The target is an acylphosphatase from Bacillota.

Target sequence: MVLRYHMLVSGLVQGVGFRYFVWQNALRLHLTGWVKNLDSGDVELEAEGPADQLDTFIKQVEKGSRFSRVEFVKVDAIEPTHSHSFEILN

Starting nanobody, numbered sequentially along the chain like the target: QVQLVESGGGLVQPGGRLRLSCAASGFTSLPDGMQWYRQSPGTERELVAAIPMRSPFTDYGDSVKGRFTISRDNAKTTVYLEMNSLKPEDTATYYCSAFYNGLDYWGRGTQVTVSS

Structure prediction before any mutation:
């Protein structure tokens, strides 16, 4: 079953390679979607794929990259868009 | 066998510039992304710059934004780091890394020392 999640990530998550970390993990799991920095200091992303791969991905995002410190992740289910790539938007 | 070979490090005065190169060989196709990391003694390795090999996106650590530029030459499977306005705190071993089919590959590093 293909699902799509919108995620908002708060913490020390900008300027520490976190978007590139997200991109790498999405590619490892064959997920599609996008990731971007927000002016608030948060990172926003959408990821689409099989439910089990998305569950693994969410856990990786919650753990964060080496220099990041993820404080909170808000996850919301949204309609799949049938995207074909994973992109870093900014 | 996969190899990542960094070059271009050295001793430079504050305000100076250097250009690092990383030539990758032994991959059967272009890596998904390539990166520069750095590490000083007593610190953790930190991301300096990253470039997906098939998109225009580039990413930088906050401490180097505006001073360092990553670029690529896909025909040579090579990435560069143009380092301008160098500061003593940029002193570190600089490591090249490649992301290929879910795995990270690392070079041996090149030393950059910024000192008067």
């Amino acid at each position: 079953m293909v699902l799509r999640y919108h995620m908002l990530v708060s913490g020390l998550v900008q300027g520490v390679g976190f978007r590139y970390f997200v991109w790498q993990n999405a590619l490892r799991l064959h997920l599609t979607g996008w990731v971007k920095n927000l002016d608030s200091g948060d990172v926003e992303l959408e990821a689409e794929g099989p439910a089990d791969q998305l569950d693994t991905f969410i856990k990786q995002v919650e753990k964060g990259s080496r220099f990041s410190r993820v404080e909170f992740v808000k996850v919301d289910a949204i309609e799949p868009t049938h995207s074909h790539s994973f992109e870093i938007l900014n | 066998q996969v190899q990542l070979v960094e070059s271009g490090g050295g001793l430079v005065q504050p305000g100076g510039r250097l250009r690092l190169s990383c030539a990758a060989s032994g991959f059967t196709s272009l890596p998904d992304g390539m990166q520069w990391y750095r590490q000083s003694p007593g610190t953790e390795r930190e991301l300096v710059a990253a470039i997906p090999m098939r998109s225009p996106f580039t990413d930088y650590g906050d401490s180097v934004k505006g001073r360092f530029t990553i670029s690529r030459d896909n025909a040579k499977t090579t990435v560069y780091l143009e380092m301008n306005s160098l500061k003593p705190e940029d002193t570190a071993t600089y490591y090249c890394s490649a992301f290929y089919n879910g795995l990270d590959y690392w070079g041996r590093g090149t030393q950059v020392t910024v000192s008067s």

Every structure and binding outcome here is a computational prediction, not a measurement.

## G33M, I51K and F57W

The binder's G33 (CDR1) grazes the target's Y20 and W23. In CDR2, I51 brushes Y20, and F57 rests against R19, I88 and N90. Are G33M, I51K and F57W likely to strengthen binding?

No, they probably weaken it greatly. The variant has no reliable modelled position on the target. All three swaps lengthen or enlarge a side chain, so crowding is plausible, but none can be singled out.

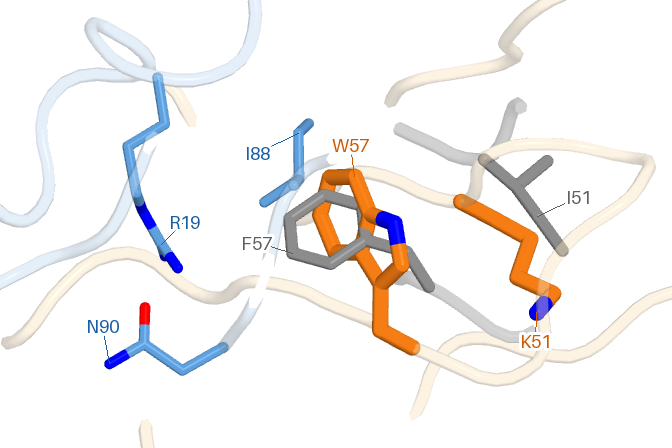
F57W and I51K near the target's R19, I88 and N90, with old side chains gray, new ones orange and target residues blue. Here and below, any dashes link polar atoms that lie close in one sampled model; only those that persist from model to model count as bonds in the text.

## M34I, D59Q and G102D

The binder's M34 skims the target's Y20, D59 (CDR2) forms a salt bridge with R19, and the backbone of G102 (CDR3) hydrogen-bonds to R28. Would M34I, D59Q and G102D tighten or loosen the grip?

Loosen it sharply, the prediction says. No dependable complex emerges, leaving the cause unclear.

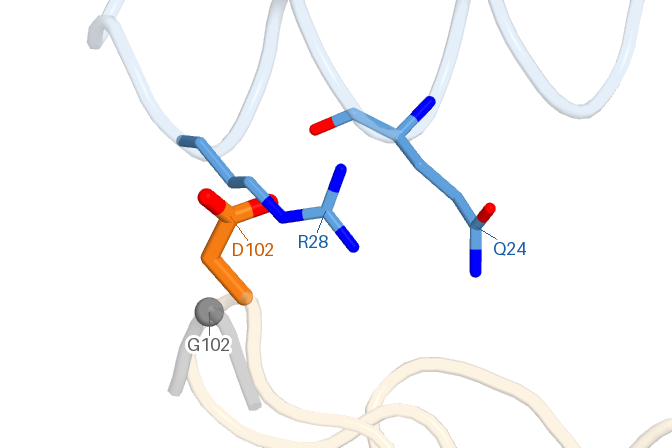
G102D laid onto the parent's pose, beside the target's Q24 and R28.

## D59F

The binder's D59 pairs with the target's R19. Will D59F alone let the binder engage more strongly?

Yes, it is predicted to, and this variant becomes the parent, the design that further swaps build on. F59 gives up the salt bridge and lies against the target's V16 and G17. The binder's D32 gains contact with W23 and L27, while its D62 leaves G15. Covering a nonpolar loop may be worth more here than a charge pair that competes with water.

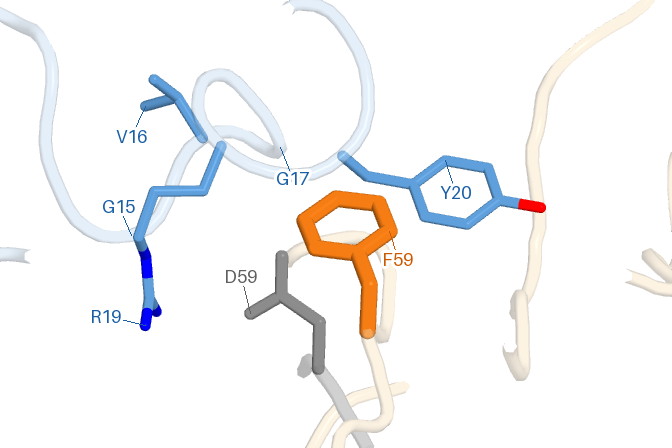
D59F with the target's G15, V16, G17, R19 and Y20.

## D104E

In CDR3, the binder's D104 makes a salt bridge with the target's R28. Does D104E weaken the interaction?

Yes, considerably, in the model. The bridge survives, but the binder shifts. Its Y37 gains a hydrogen bond to the target's Q24, and L47 and F59 meet Y20, while Q35 and P52 lose their packing against Y20 and D32 leaves W23. The extra methylene may keep the charges paired at the expense of the surrounding fit.

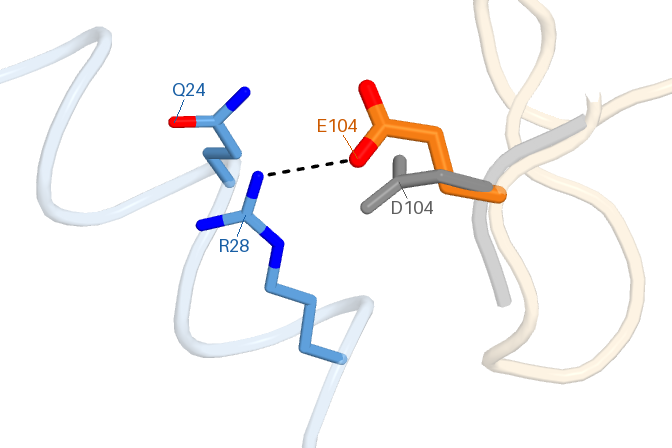
D104E with the target's Q24 and R28, the parent laid onto the variant's pose.

## G33S, F57V and F99Y

The binder's G33 lightly touches the target's Y20 and W23, and F57 now sits against Y20 and I88. F99, in CDR3, spans W23, Q24, L27 and R28 along a target helix. Do G33S, F57V and F99Y improve recognition?

No, predicted recognition is far worse, with no convincing placement. Valine removes a ring and tyrosine adds a hydroxyl at a broad contact. Either could hurt, as could the serine.

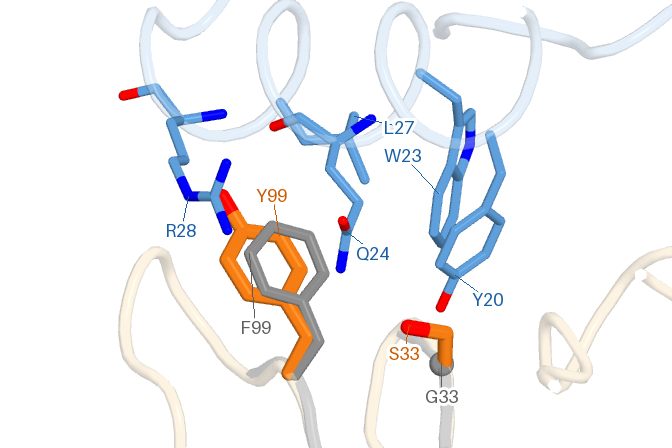
F99Y and G33S laid onto the parent's pose, with the target's Y20, W23, Q24, L27 and R28.

## D32N, P52I and F99G

The binder's D32 (CDR1) leans on the target's W23 and L27, P52 (CDR2) on Y20 and W23, and F99 on the helix from W23 to R28. Do D32N, P52I and F99G undermine what the parent does well?

Yes, badly, by the prediction. The complex cannot be modelled with confidence. Stripping away the F99 ring is a natural suspect, though that swap is not isolated.

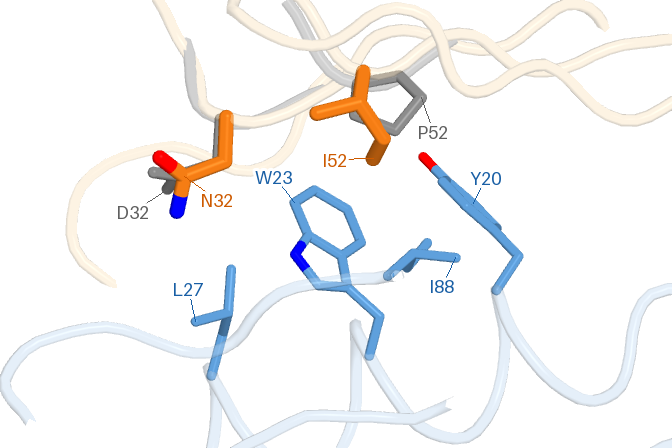
D32N and P52I laid onto the parent's pose, near the target's Y20, W23, L27 and I88.

## G33N, F99W and G102S

The binder's G33 sits at the edge of the target's Y20 and W23, F99 covers its helical patch, and G102 now only grazes R28. Are G33N, F99W and G102S likely to strengthen binding?

No, it is probably much weaker, and the binder's position is uncertain. Tryptophan may be too large for the site, or the loops may depend on glycine's flexibility.

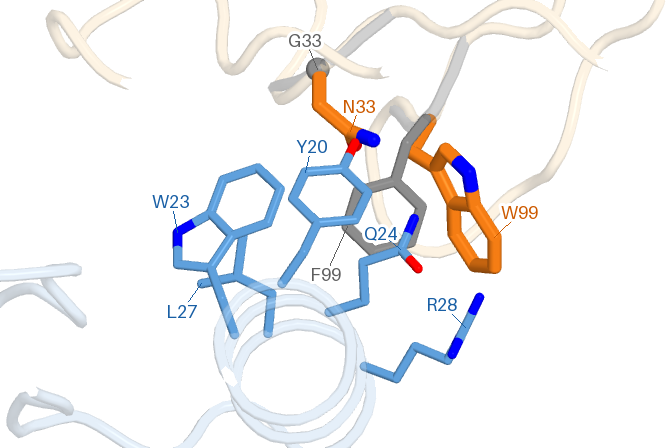
F99W and G33N laid onto the parent's pose, facing the target's Y20, W23, Q24, L27 and R28.

## G33L, Q35Y and G102Y

The binder's Q35 (CDR1) lies against the target's Y20 and hydrogen-bonds to both it and Q24. G33 and G102 make only glancing contacts, with Y20 and W23 and with R28 respectively. Would G33L, Q35Y and G102Y tighten or loosen the grip?

They are expected to loosen it a great deal. No trustworthy binding mode appears, perhaps because the swaps add considerable bulk and remove a well-placed amide.

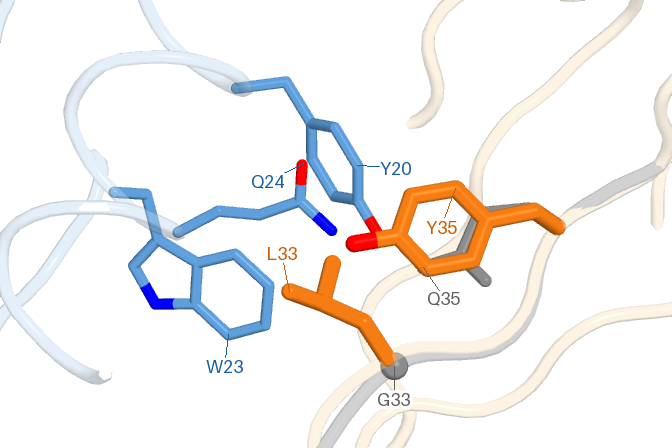
Q35Y and G33L laid onto the parent's pose, by the target's Y20, W23 and Q24.

## G102A

The binder's G102 just reaches the target's R28. Will G102A let the binder engage more strongly?

No, about as strongly in the model, so the parent keeps its glycine. The new methyl settles against R28. There seems to be room for it, but little to gain.

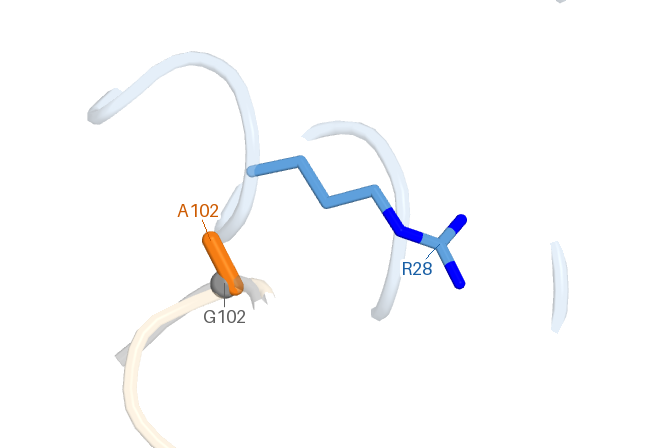
G102A next to the target's R28.

## P52I, F59Y and Y100F

The binder's P52 contacts the target's Y20 and W23, and F59 covers V16 and G17. Y100, in CDR3, has no consistent partner on the target. Do P52I, F59Y and Y100F weaken the interaction?

No, the predicted interaction tightens greatly, and all three carry forward into the new parent. I52 keeps Y20 and W23 and also reaches the target's I88. Y59 covers the same loop as before, and F100 still makes no lasting contact. Isoleucine filling a hydrophobic gap is an appealing explanation, but the credit belongs to the set. Evidently P52I can be accommodated, despite its earlier showing alongside D32N and F99G.

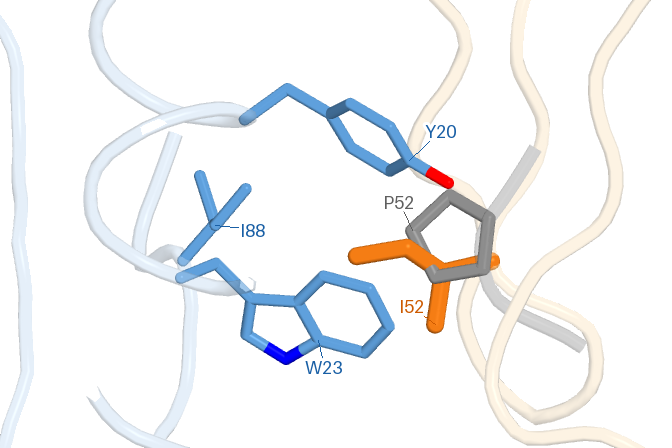
P52I among the target's Y20, W23 and I88.

## A50F, Y59F and G102K

The binder's A50 (CDR2) sits against the target's Y20, Y59 lies over V16 and G17, and G102 brushes R28. Do A50F, Y59F and G102K improve recognition?

No, computed recognition falls steeply, and no reliable pose is found. Phenylalanine has already worked at 59, so suspicion falls on a ring crowding Y20 or a lysine repelling R28.

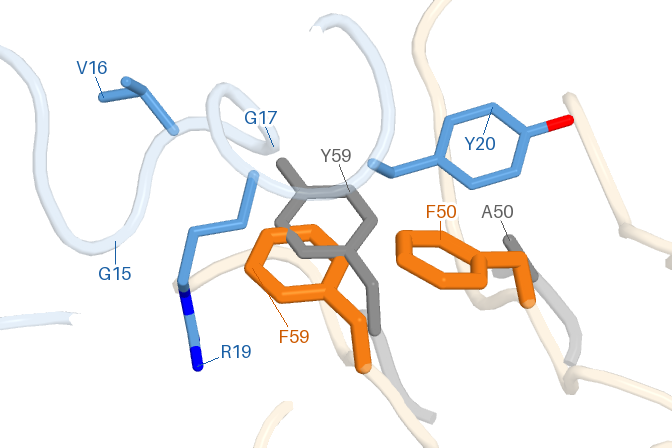
Y59F and A50F with the target's G15, V16, G17, R19 and Y20.

## F99H

The binder's F99 lies across the target's W23, Q24, L27 and R28. Does F99H undermine the parent's hold?

Yes, it is predicted to do so severely. H99 touches and hydrogen-bonds to Q24 but lets go of the rest, and the binder's Q35 no longer nestles against Y20. A smaller, polar ring apparently cannot replace broad hydrophobic coverage.

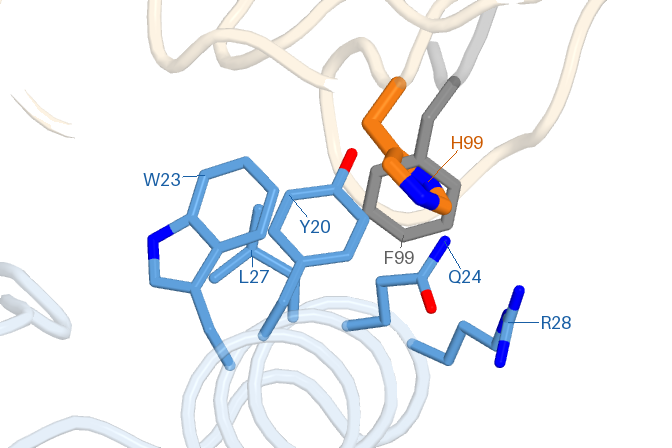
F99H against the target's Y20, W23, Q24, L27 and R28.

## S29F, D32E and I52S

The binder's S29 (CDR1) has no regular target contact, D32 meets the target's W23 and L27, and I52 sits among Y20, W23 and I88. Are S29F, D32E and I52S likely to strengthen binding?

No, they probably weaken it a lot. F29 finds no steady partner and E32 keeps the old contacts, but S52 only grazes W23. The binder's framework R45 also loses its backbone hydrogen bond to the target's R66. Lost hydrophobic packing at 52 is the likeliest cause, though not a proven one.

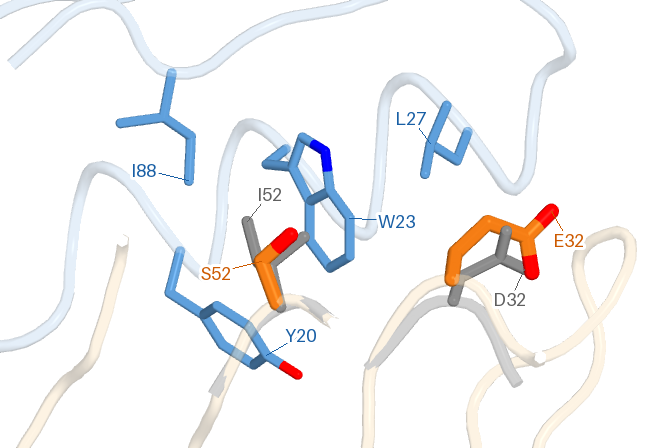
D32E and I52S with the target's Y20, W23, L27 and I88.

## G102N

The binder's G102 has only slight contact with the target's R28. Would G102N tighten or loosen the grip?

Loosen it, according to the model. N102 rests on R28 and hydrogen-bonds to the backbone of the target's L27, but the binder's D32 loses touch with L27. Unlike alanine, asparagine may be large enough to disturb the nearby fit.

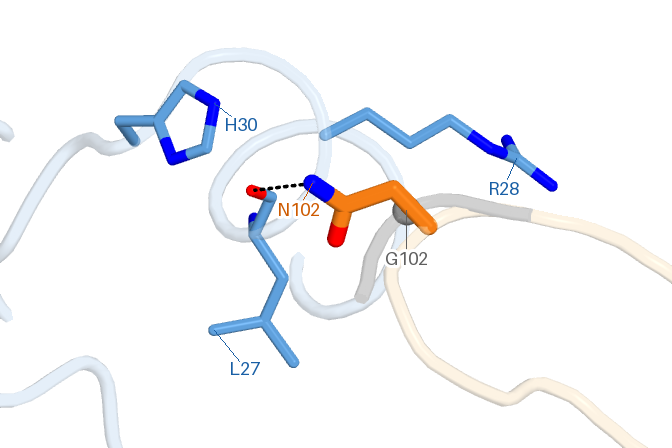
G102N beside the target's L27, R28 and H30.

## I52L

The binder's I52 fits against the target's Y20, W23 and I88. Will I52L let the binder engage more strongly?

No, less strongly, the prediction says. Leucine touches the same residues, so the contacts do not explain the drop. Its different branching may suit the site less well in this parent.

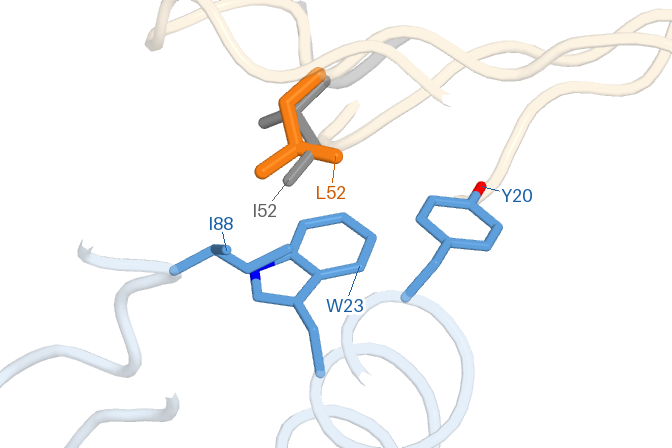
I52L with the target's Y20, W23 and I88.

## D32N, G33A and I52L

The binder's D32 touches the target's W23 and L27, G33 skims Y20 and W23, and I52 contacts Y20, W23 and I88. Do D32N, G33A and I52L weaken the interaction?

No, the modelled interaction is essentially unaffected, and the parent stays. N32 and L52 keep the old partners, while A33 makes fuller contact with Y20 and W23. The binder's Q35 gains a hydrogen bond to Q24 and its L47 meets Y20, but its E44 loses a salt bridge with R66. Since I52L alone is unfavorable, D32N, G33A or both appear to compensate.

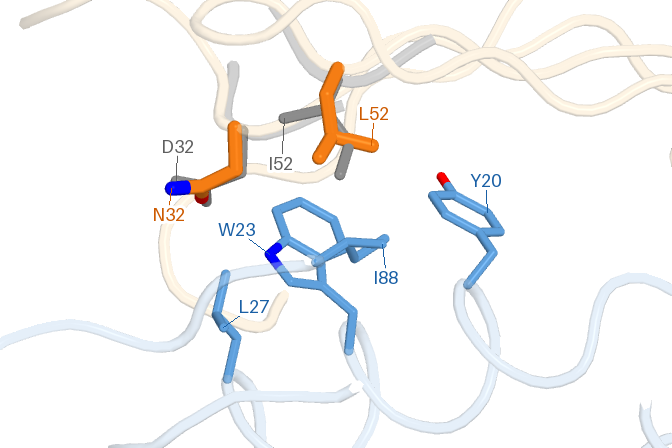
I52L and D32N near the target's Y20, W23, L27 and I88.

## What the target wants

The best design carries P52I, D59Y and Y100F. It is predicted to bind far better than the starting nanobody, with a confidently modelled interface.

Final sequence: QVQLVESGGGLVQPGGRLRLSCAASGFTSLPDGMQWYRQSPGTERELVAAIIMRSPFTYYGDSVKGRFTISRDNAKTTVYLEMNSLKPEDTATYYCSAFFNGLDYWGRGTQVTVSS

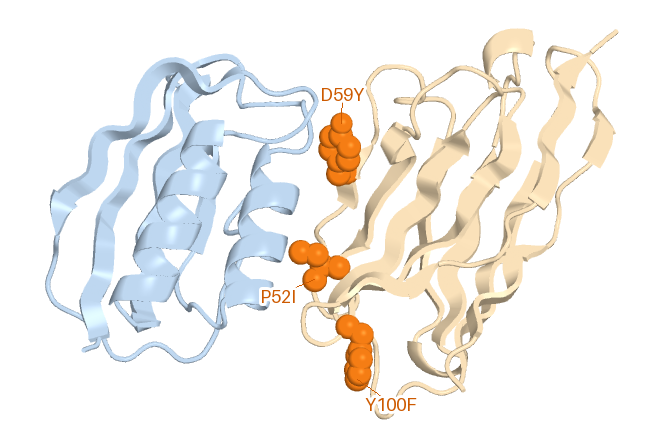
The final complex, with the target pale blue, the binder pale orange and side chains that differ from the start as orange spheres.

The predictions favor hydrophobic coverage of the target's helix from Y20 to R28. On the binder, that means phenylalanine at 99 across W23, Q24, L27 and R28, and isoleucine at 52 among Y20, W23 and I88. The binder's A50, F57 and hydrogen-bonding Q35 surround Y20, while its D32 rests on W23 and L27, though these positions were changed only in combinations.

Toward the edges, the predictions favor an aromatic ring at binder position 59, over the target's V16 and G17, and a short aspartate at 104 to pair with R28. The framework's E44 and R45 add polar contacts with the target's R66.

The models argue against histidine at 99, glutamate at 104, asparagine at 102 and leucine on its own at 52. Binder positions 33 and 102 look safest as glycine or alanine, since every variant with something larger there fares worse, although mostly alongside other swaps. Above all, avoid trading well-fitted hydrophobic contact for a new hydrogen bond.